Side-chain changes in a minibinder against a Streptomyces sigma factor

Target, a sigma-70 family RNA polymerase sigma factor from an unclassified Streptomyces (possibly a single domain): MSAELAETHVPLGRRIASDGYDEHDVHELRVETQVKYFKARMKGVPLRHGRPWPFLIHCYKWIRLDFHKKNPQNHERPGDVESLDLPDPAPCAMDQVALKEAIESFLERHLPDARERQVWLMTHRDHMGRTEIAKNLRIDRGTVSARLARAEERLRSLPPDELNHLL

Starting binder, an 87-residue minibinder: QVDPLDLLIALLGIALSGLAEDYLAAAGDDEDGERRRAEAIETAQNIARKLQRRFGPDRVTVEVYVFPDGSLYVFIYVSDEEEEAAR

The two are predicted to dock like this:
């Protein structure tokens, strides 16, 4: 596995630099991309056509999005990830309202325990960590973990057809 | 500000984990086992196709991988697609 990373190490750095990042950011983006790639490959993610490059670039695009979320003011070069270049998503705005309501109804139906539903939403809607949730609700961190695990088990048991109503 | 796509992806991730478990439970070298595994993969791909259709191919690209241990990897990409580059 490390031979695959060695073969792509230099080309990946050149590819990231071509997006206009400085040397410091190129190094950081390359390292994070390689870590993501390596973790997935260790779990056995197959390579399309035996080629590391397409999957490595897929990892890079994901890491690049995360990079700009964390450091929006740190992007000194023109970024093509800025949302200002995108057209207004007027149909998406109407779809987002309808989708939000459908998801809320879905969660109320399939997670009827309000305590479990609350923890799940705090995790996935509000992006809170378990310690933060525990402090907010004034409960043990172990209770937060148990509620989240039960919510995930209930959702995992659903037939995939139940999600068709959200699509 | 919460994007409902993130919630939908979280729900899909959980449901696709259930398909991975069904894939393992269907483990068998006979024709019935192969059919159930193919159905699980087709179900995941249909969900991915519907997601791409609803939000557009420019916003969402989805790839689904099923491993021998029954794990699924769903790669959901929300921005412009990068062309494959040869070395």
């Amino acid at each position: 596995m490390s031979a695959e990373l060695a073969e792509t190490h230099v080309p990946l750095g050149r590819r990231i630099a071509s997006d206009g990042y400085d040397e410091h950011d190129v190094h950081e983006l390359r390292v994070e991309t390689q870590v993501k790639y390596f973790k997935a490959r260790m779990k056995g993610v197959p390579l399309r056509h035996g080629r590391p490059w397409p999957f490595l670039i897929h990892c890079y695009k994901w890491i690049r999005l995360d990079f700009h979320k964390k450091n929006p003011q740190n992007h000194e070069r023109p970024g093509d990830v800025e949302s200002l270049d995108l057209p207004d998503p007027a149909p998406c705005a109407m779809d987002q309202v309808a989708l939000k309501e459908a998801i809320e109804s879905f969660l109320e139906r399939h997670l009827p325990d309000a305590r479990e539903r609350q923890v799940w939403l705090m995790t996935h809607r509000d992006h809170m960590g378990r310690t933060e949730i525990a402090k907010n609700l004034r409960i043990d961190r172990g209770t937060v973990s148990a509620r989240l695990a039960r919510a995930e088990e209930r959702l995992r048991s659903l037939p995939p057809d139940e999600l068709n109503h959200l699509l | 500000q919460v994007d409902p796509l993130d919630l939908l992806i979280a729900l899909l991730g959980i449901a696709l984990s259930g398909l991975a478990e069904d894939y393992l439970a269907a483990a068998g070298d006979d024709e019935d086992g192969e059919r159930r595994r193919a159905e699980a993969i087709e179900t995941a791909q249909n969900i991915a196709r519907k997601l791409q259709r609803r939000f557009g191919p420019d916003r969402v690209t989805v790839e689904v991988y099923v491993f021998p241990d029954g794990s699924l990897y769903v790669f959901i990409y929300v921005s412009d697609e990068e062309e494959e580059a040869a070395r």

The site is largely helical and spans two parts of the target sequence, roughly Lys36 to His58 and Gln96 to Leu167, mixing hydrophobic side chains with charged and polar ones. All structures and outcomes here come from computational prediction, not from an assay. The starting binder has no reliably predicted position on the target. Each trial modifies the best design so far and is compared with it.

Trial 1. After Leu11Tyr + Glu84Phe, the predicted affinity for the target is lower. The changes put aromatic rings into the binder's first and third helices. Neither version docks reliably, so contacts cannot explain the drop, and the starting design stays.

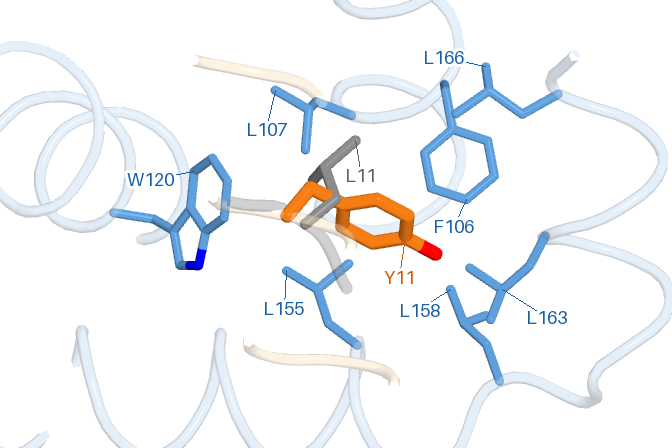
Leu11Tyr near target Phe106, Trp120 and Leu155, with the old side chain gray, the new one orange and target residues blue, as in all close-ups. Each close-up shows one of several predicted models, with close polar atoms joined by dashes; the text goes by what most predictions agree on, which may be fewer bonds.

Trial 2. In silico, Phe67Met + Glu84Phe should leave affinity about the same. Met67 replaces a ring on the binder's first strand with a flexible chain, but the placement remains uncertain, and neither change is kept. Phe84 occurs in both trials so far, which hints that Tyr11 causes the earlier loss, although neither is tested alone.

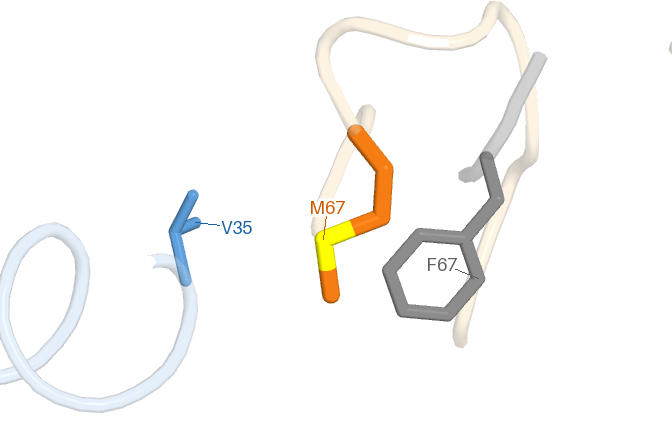
Phe67Met near target Val35, with the old binder overlaid on the new pose.

Trial 3. Arg54Tyr yields a binder predicted to grip the target less firmly. It trades a positive charge on the second helix for an aromatic ring. With no dependable pose before or after, the cause is unclear, and Arg54 stays.

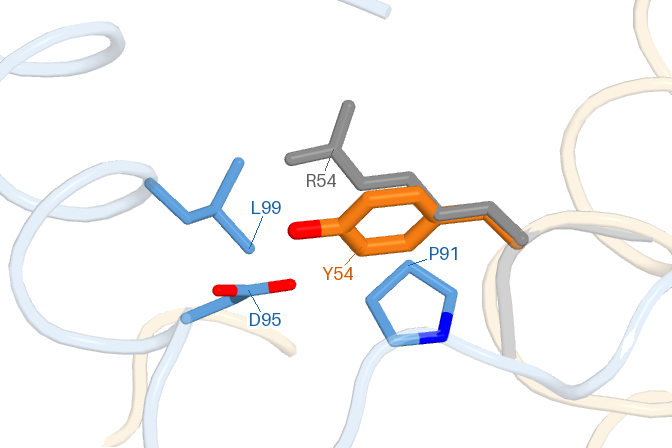
Arg54Tyr near target Pro91, Asp95 and Leu99, with the old binder overlaid on the new pose.

Trial 4. The call for Ala85Gln + Arg87Thr is that predicted binding is roughly flat. Both changes place neutral polar side chains at the binder's C-terminal end, in the third helix and the tail beyond it. The binder still finds no settled position, and both are dropped.

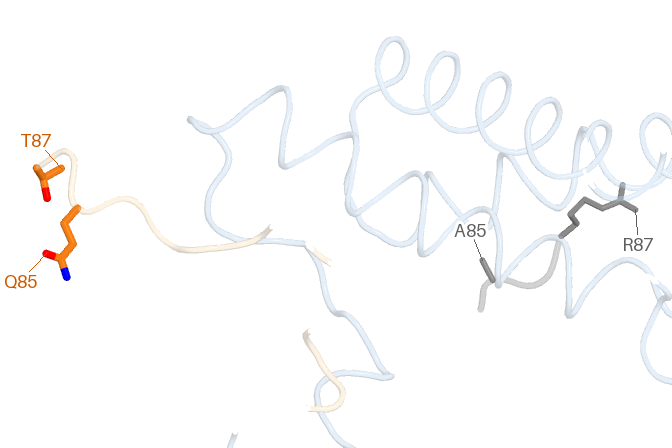
Ala85Gln + Arg87Thr, with the old binder overlaid on the new pose and no target residue close enough to draw.

Trial 5. Val64Ile is predicted to be favorable for binding. The change adds one carbon to a branched side chain on the first strand, and the binder now has a credible pose. Ile64 only grazes target Leu84, which hardly explains the gain; it may instead help the binder's own packing. This becomes the best design so far.

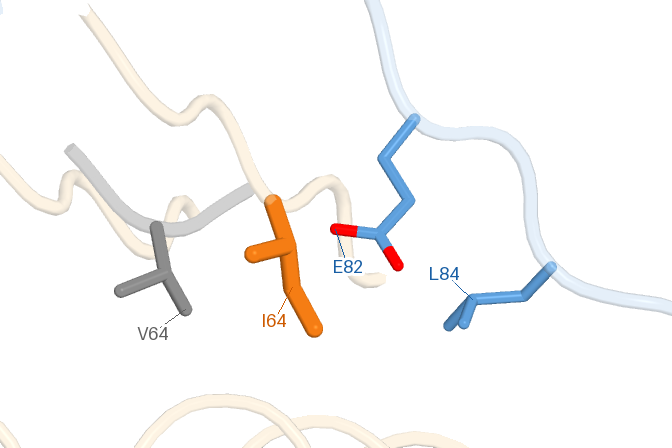
Val64Ile near target Glu82 and Leu84.

Trial 6. After Leu11Ser, the predicted affinity is far lower. Binder Leu11, on the first helix, sits against target Phe106, Trp120 and Leu155, whereas with serine the complex has no reliable pose. A small polar side chain probably leaves this hydrophobic pocket unfilled, removing an anchor. Leu11 is retained.

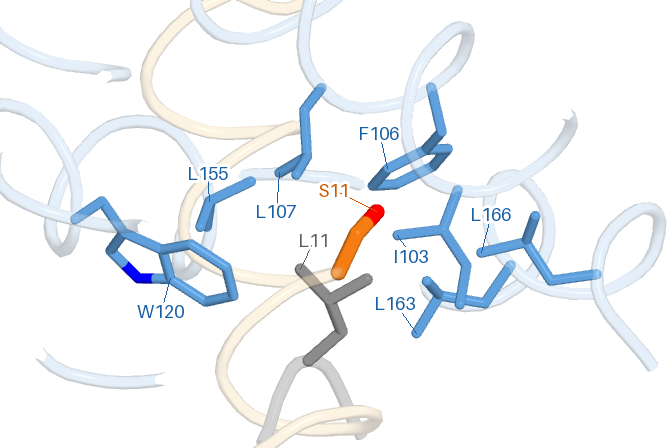
Leu11Ser among target Phe106, Trp120 and Leu155, with the variant overlaid on the earlier pose.

Trial 7. In silico, Phe75Val should raise affinity. On the binder's second strand, Phe75 rests on target Phe55, while the smaller valine reaches both Phe55 and His58 as the pose shifts. Binder Asp6 gains a salt bridge to target Lys61 and binder Phe67 meets target Lys43 and Val45, although binder Leu8 leaves target Leu167. Less bulk may let the strands seat better, and Val75 is carried forward.

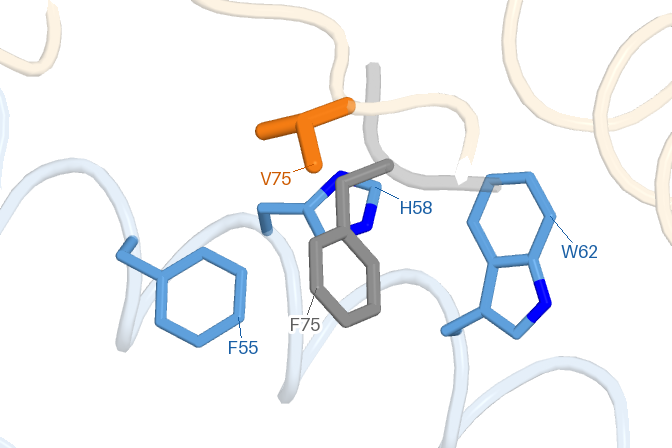
Phe75Val beside target Phe55, His58 and Trp62.

Trial 8. Lys50Tyr yields a binder expected to grip the target far less firmly. Binder Lys50, on the second helix, hydrogen-bonds to target Asn164 and lies against Leu167. With tyrosine, no dependable pose remains. A rigid ring probably cannot copy the way lysine offers a slim hydrocarbon stem to one neighbor and a polar tip to the other. Lys50 stays.

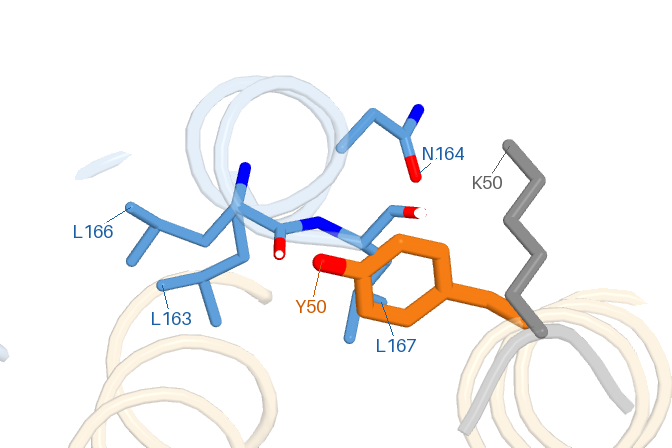
Lys50Tyr near target Asn164 and Leu167, with the variant overlaid on the earlier pose.

Trial 9. For Lys50Ala + Pro68Met, the call is that predicted binding is down. Binder Ala50 still touches target Leu167 but cannot bond to Asn164. In a binder loop, Pro68 rests on target Gly79 and Asp80, whereas methionine finds no steady partner. Elsewhere, binder Glu21 gains a salt bridge to target Arg156 and binder Gln45 meets target Leu84, while binder Pro4 and Tyr65 lose target Lys100 and Val45, respectively. Either change could be responsible, and neither is kept.

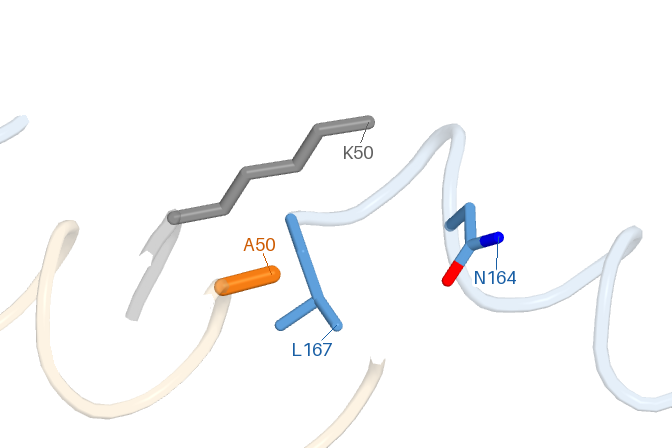
Lys50Ala beside target Asn164 and Leu167.

Trial 10. Ser17Asn + Arg59Lys is favorable for predicted binding. On the first helix, binder Ser17 only brushes target Trp62 and Arg156, while the longer asparagine hydrogen-bonds to Trp62. Binder Ile76 also comes to rest on that tryptophan. The loop change to Lys59 gives up a marginal contact with target Gln96. The new bond is a plausible source of the gain, but the changes are not tested apart, and both are carried forward.

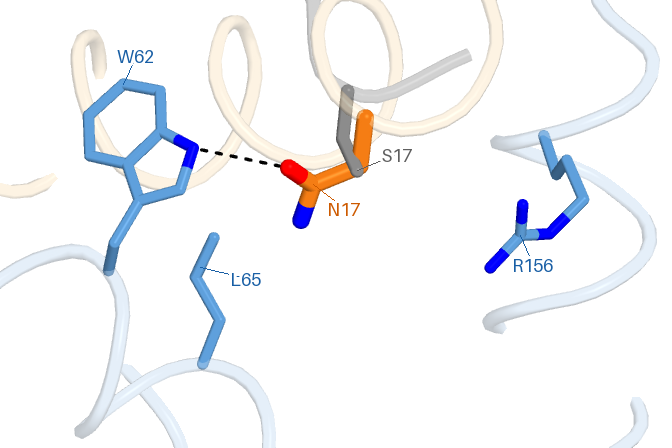
Ser17Asn near target Trp62, Leu65 and Arg156.

Trial 11. After Val75Phe, the modelled affinity is lower. The restored ring keeps target Phe55 and His58 and adds Val45, and binder Leu8 regains target Leu167. However, binder Asp6 loses salt bridges to target Lys61 and Arg64, and binder Asn17 loses its bond to target Trp62. As in trial 7, the larger side chain appears to disturb the fit elsewhere, so Val75 stays.

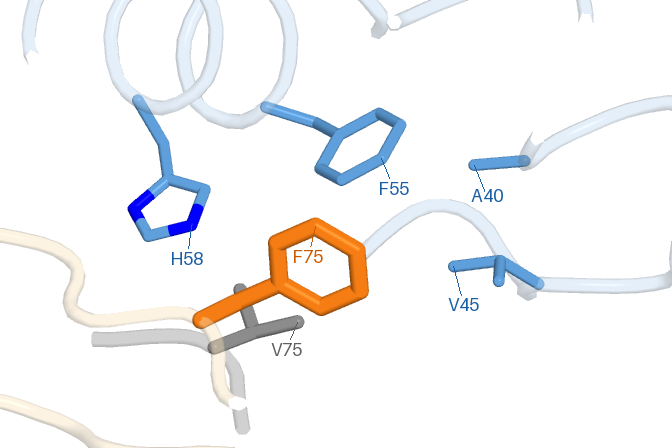
Val75Phe among target Ala40, Val45, Phe55 and His58.

Trial 12. In silico, Leu8Pro + Gly13Glu should lower affinity sharply. Both positions are on the binder's first helix, where Leu8 lies against target Leu166 and Gly13 skims target Trp62 and Leu65. The variant has no reliable pose. Proline may distort the helix, and glutamate may force bulk and charge into a tight hydrophobic spot. Their shares cannot be separated, and both are discarded.

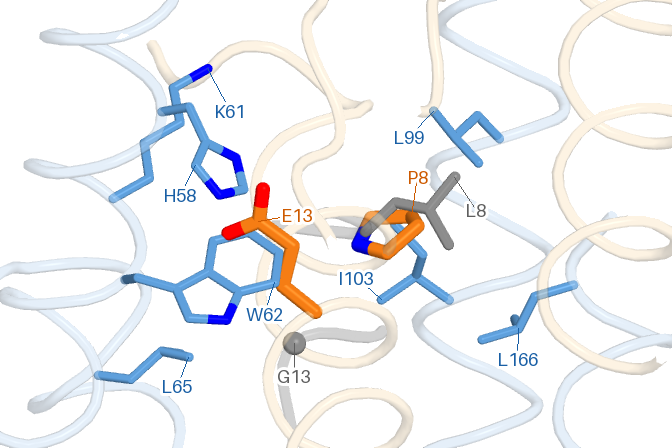
Leu8Pro + Gly13Glu near target Trp62, Leu65 and Leu166, with the variant overlaid on the earlier pose.

Trial 13. Val2Ala + Leu19Tyr yields a binder predicted to grip the target more firmly. Near the binder's N terminus, Ala2 keeps valine's contact with target Arg125. On the first helix, Leu19 has no steady partner, but tyrosine reaches target Pro160, and aromatic rings often pack well on proline. The pose shifts: binder Leu7 gains target Leu121, and binder Leu11 exchanges target Leu155 for Leu107 and Leu166. The salt bridges from binder Asp6 disappear, so they seem dispensable. Both changes are kept, with the credit undivided.

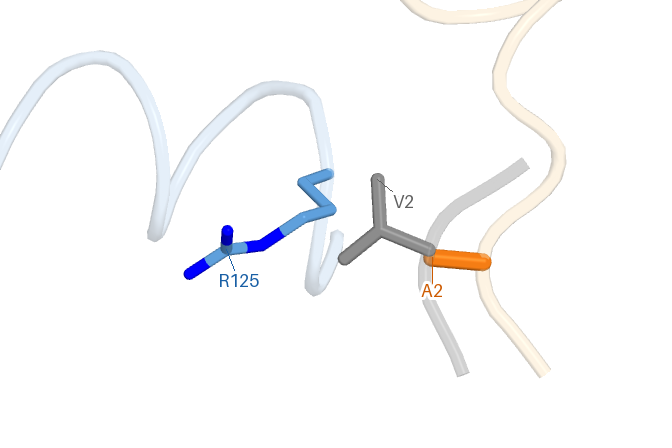
Val2Ala beside target Arg125, with the old binder overlaid on the new pose.

Trial 14. The call for Ile14Val is that predicted binding is down. Binder Ile14, on the first helix, spans target Trp120, Leu155 and Arg156, while valine reaches only Leu155. The pose moves, separating binder Tyr65 from target His58 and binder Phe67 from target Pro54. Valine is probably too short for this space, and Ile14 stays.

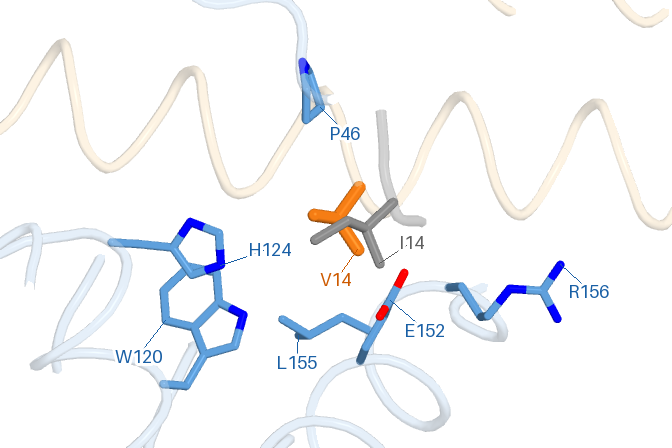
Ile14Val near target Trp120, Leu155 and Arg156.

Trial 15. Ile14His is predicted to be unfavorable for binding. Histidine keeps isoleucine's partners, adds target Glu152 and hydrogen-bonds to target Trp120. Yet the pose shifts. Binder Ala10, Leu11 and Leu16 gain target Trp120, Leu155 and Pro160, respectively, but Leu11 loses target Leu107 and Leu166, and binder Ala15 loses target Leu163. Together with trial 14, this suggests that both size and aliphatic shape matter here, and that a hydrogen bond does not repay disturbed packing. Ile14 is again retained.

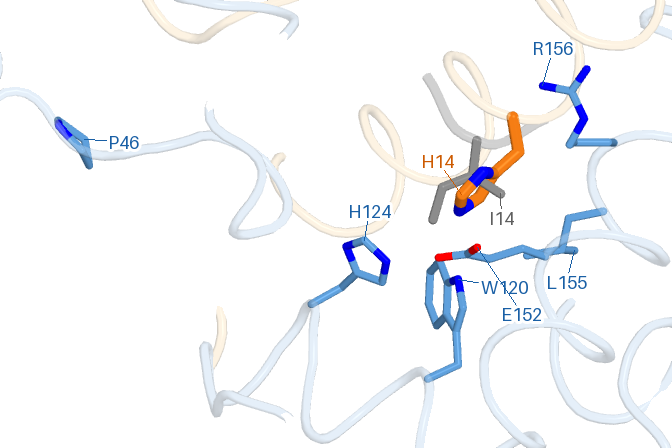
Ile14His near target Trp120, Glu152, Leu155 and Arg156.

Trial 16. After Gln1Ser + Ala10Thr + Asp22Arg, the predicted affinity is higher. Binder position 1 has no steady contact either way, and on the first helix Thr10 rests on target His124 as alanine does. Further along, binder Asp22 forms a salt bridge with target Arg156; arginine instead hydrogen-bonds to the backbone of target Arg156 and Leu158 and lies against Ser157. Its positive tip plausibly suits exposed carbonyls at the end of that target helix. The pose shifts, and binder Leu7, Phe67 and Leu72 lose contacts with target Leu121, Pro54 and Arg48, respectively. No single change can be credited, and all three are kept.

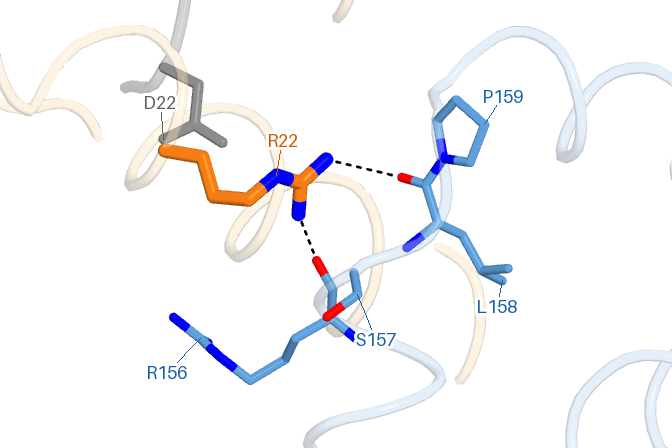
Asp22Arg beside target Arg156, Ser157, Leu158 and Pro159.

The design from trial 16 is the best overall, with a confidently modelled interface and far better predicted binding than the start.

Final binder: SADPLDLLITLLGIALNGYAERYLAAAGDDEDGERRRAEAIETAQNIARKLQRRFGPDKVTVEIYVFPDGSLYVVIYVSDEEEEAAR

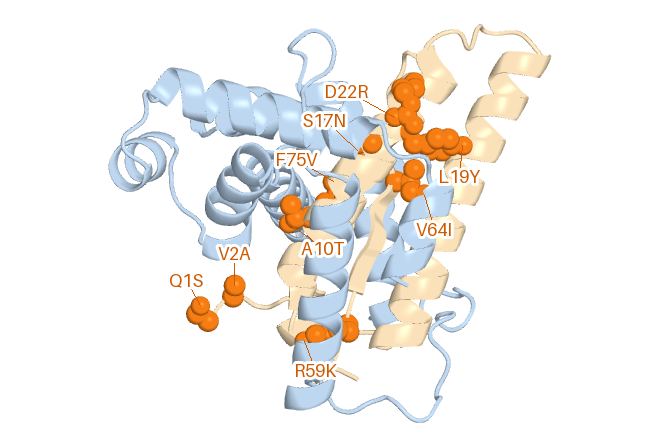
The final complex, with the target pale blue, the binder pale orange and side chains that differ from the start as orange spheres.

The predictions favor a binder whose first helix lays aliphatic side chains into the target's hydrophobic surface. Binder Leu11 lies among target Phe106, Leu107, Trp120, Leu155 and Leu166, and binder Ile14 covers target Trp120, Leu155 and Arg156, with binder Leu7, Leu8, Leu12, Ala15 and Leu16 extending the patch. At its edge, the favored design has binder Tyr19 on target Pro160, binder Glu21 paired with target Arg156 and binder Arg22 bonded to target backbone, though none is tested alone.

On the second helix, the predictions favor long, flexible, positive side chains: binder Lys50 reaches target Asn164 and Leu167, and binder Arg54 bonds to the backbone of target Leu166. On the strands, they favor isoleucine at 64 and a compact valine at 75, while binder Tyr65, Phe67 and Tyr73 gather around target Val45. They disfavor serine at 11, valine or histidine at 14, tyrosine at 50 or 54, phenylalanine at 75, and proline at 8 combined with glutamate at 13. Extra contacts at one position appear to help only if the rest of the interface stays well seated.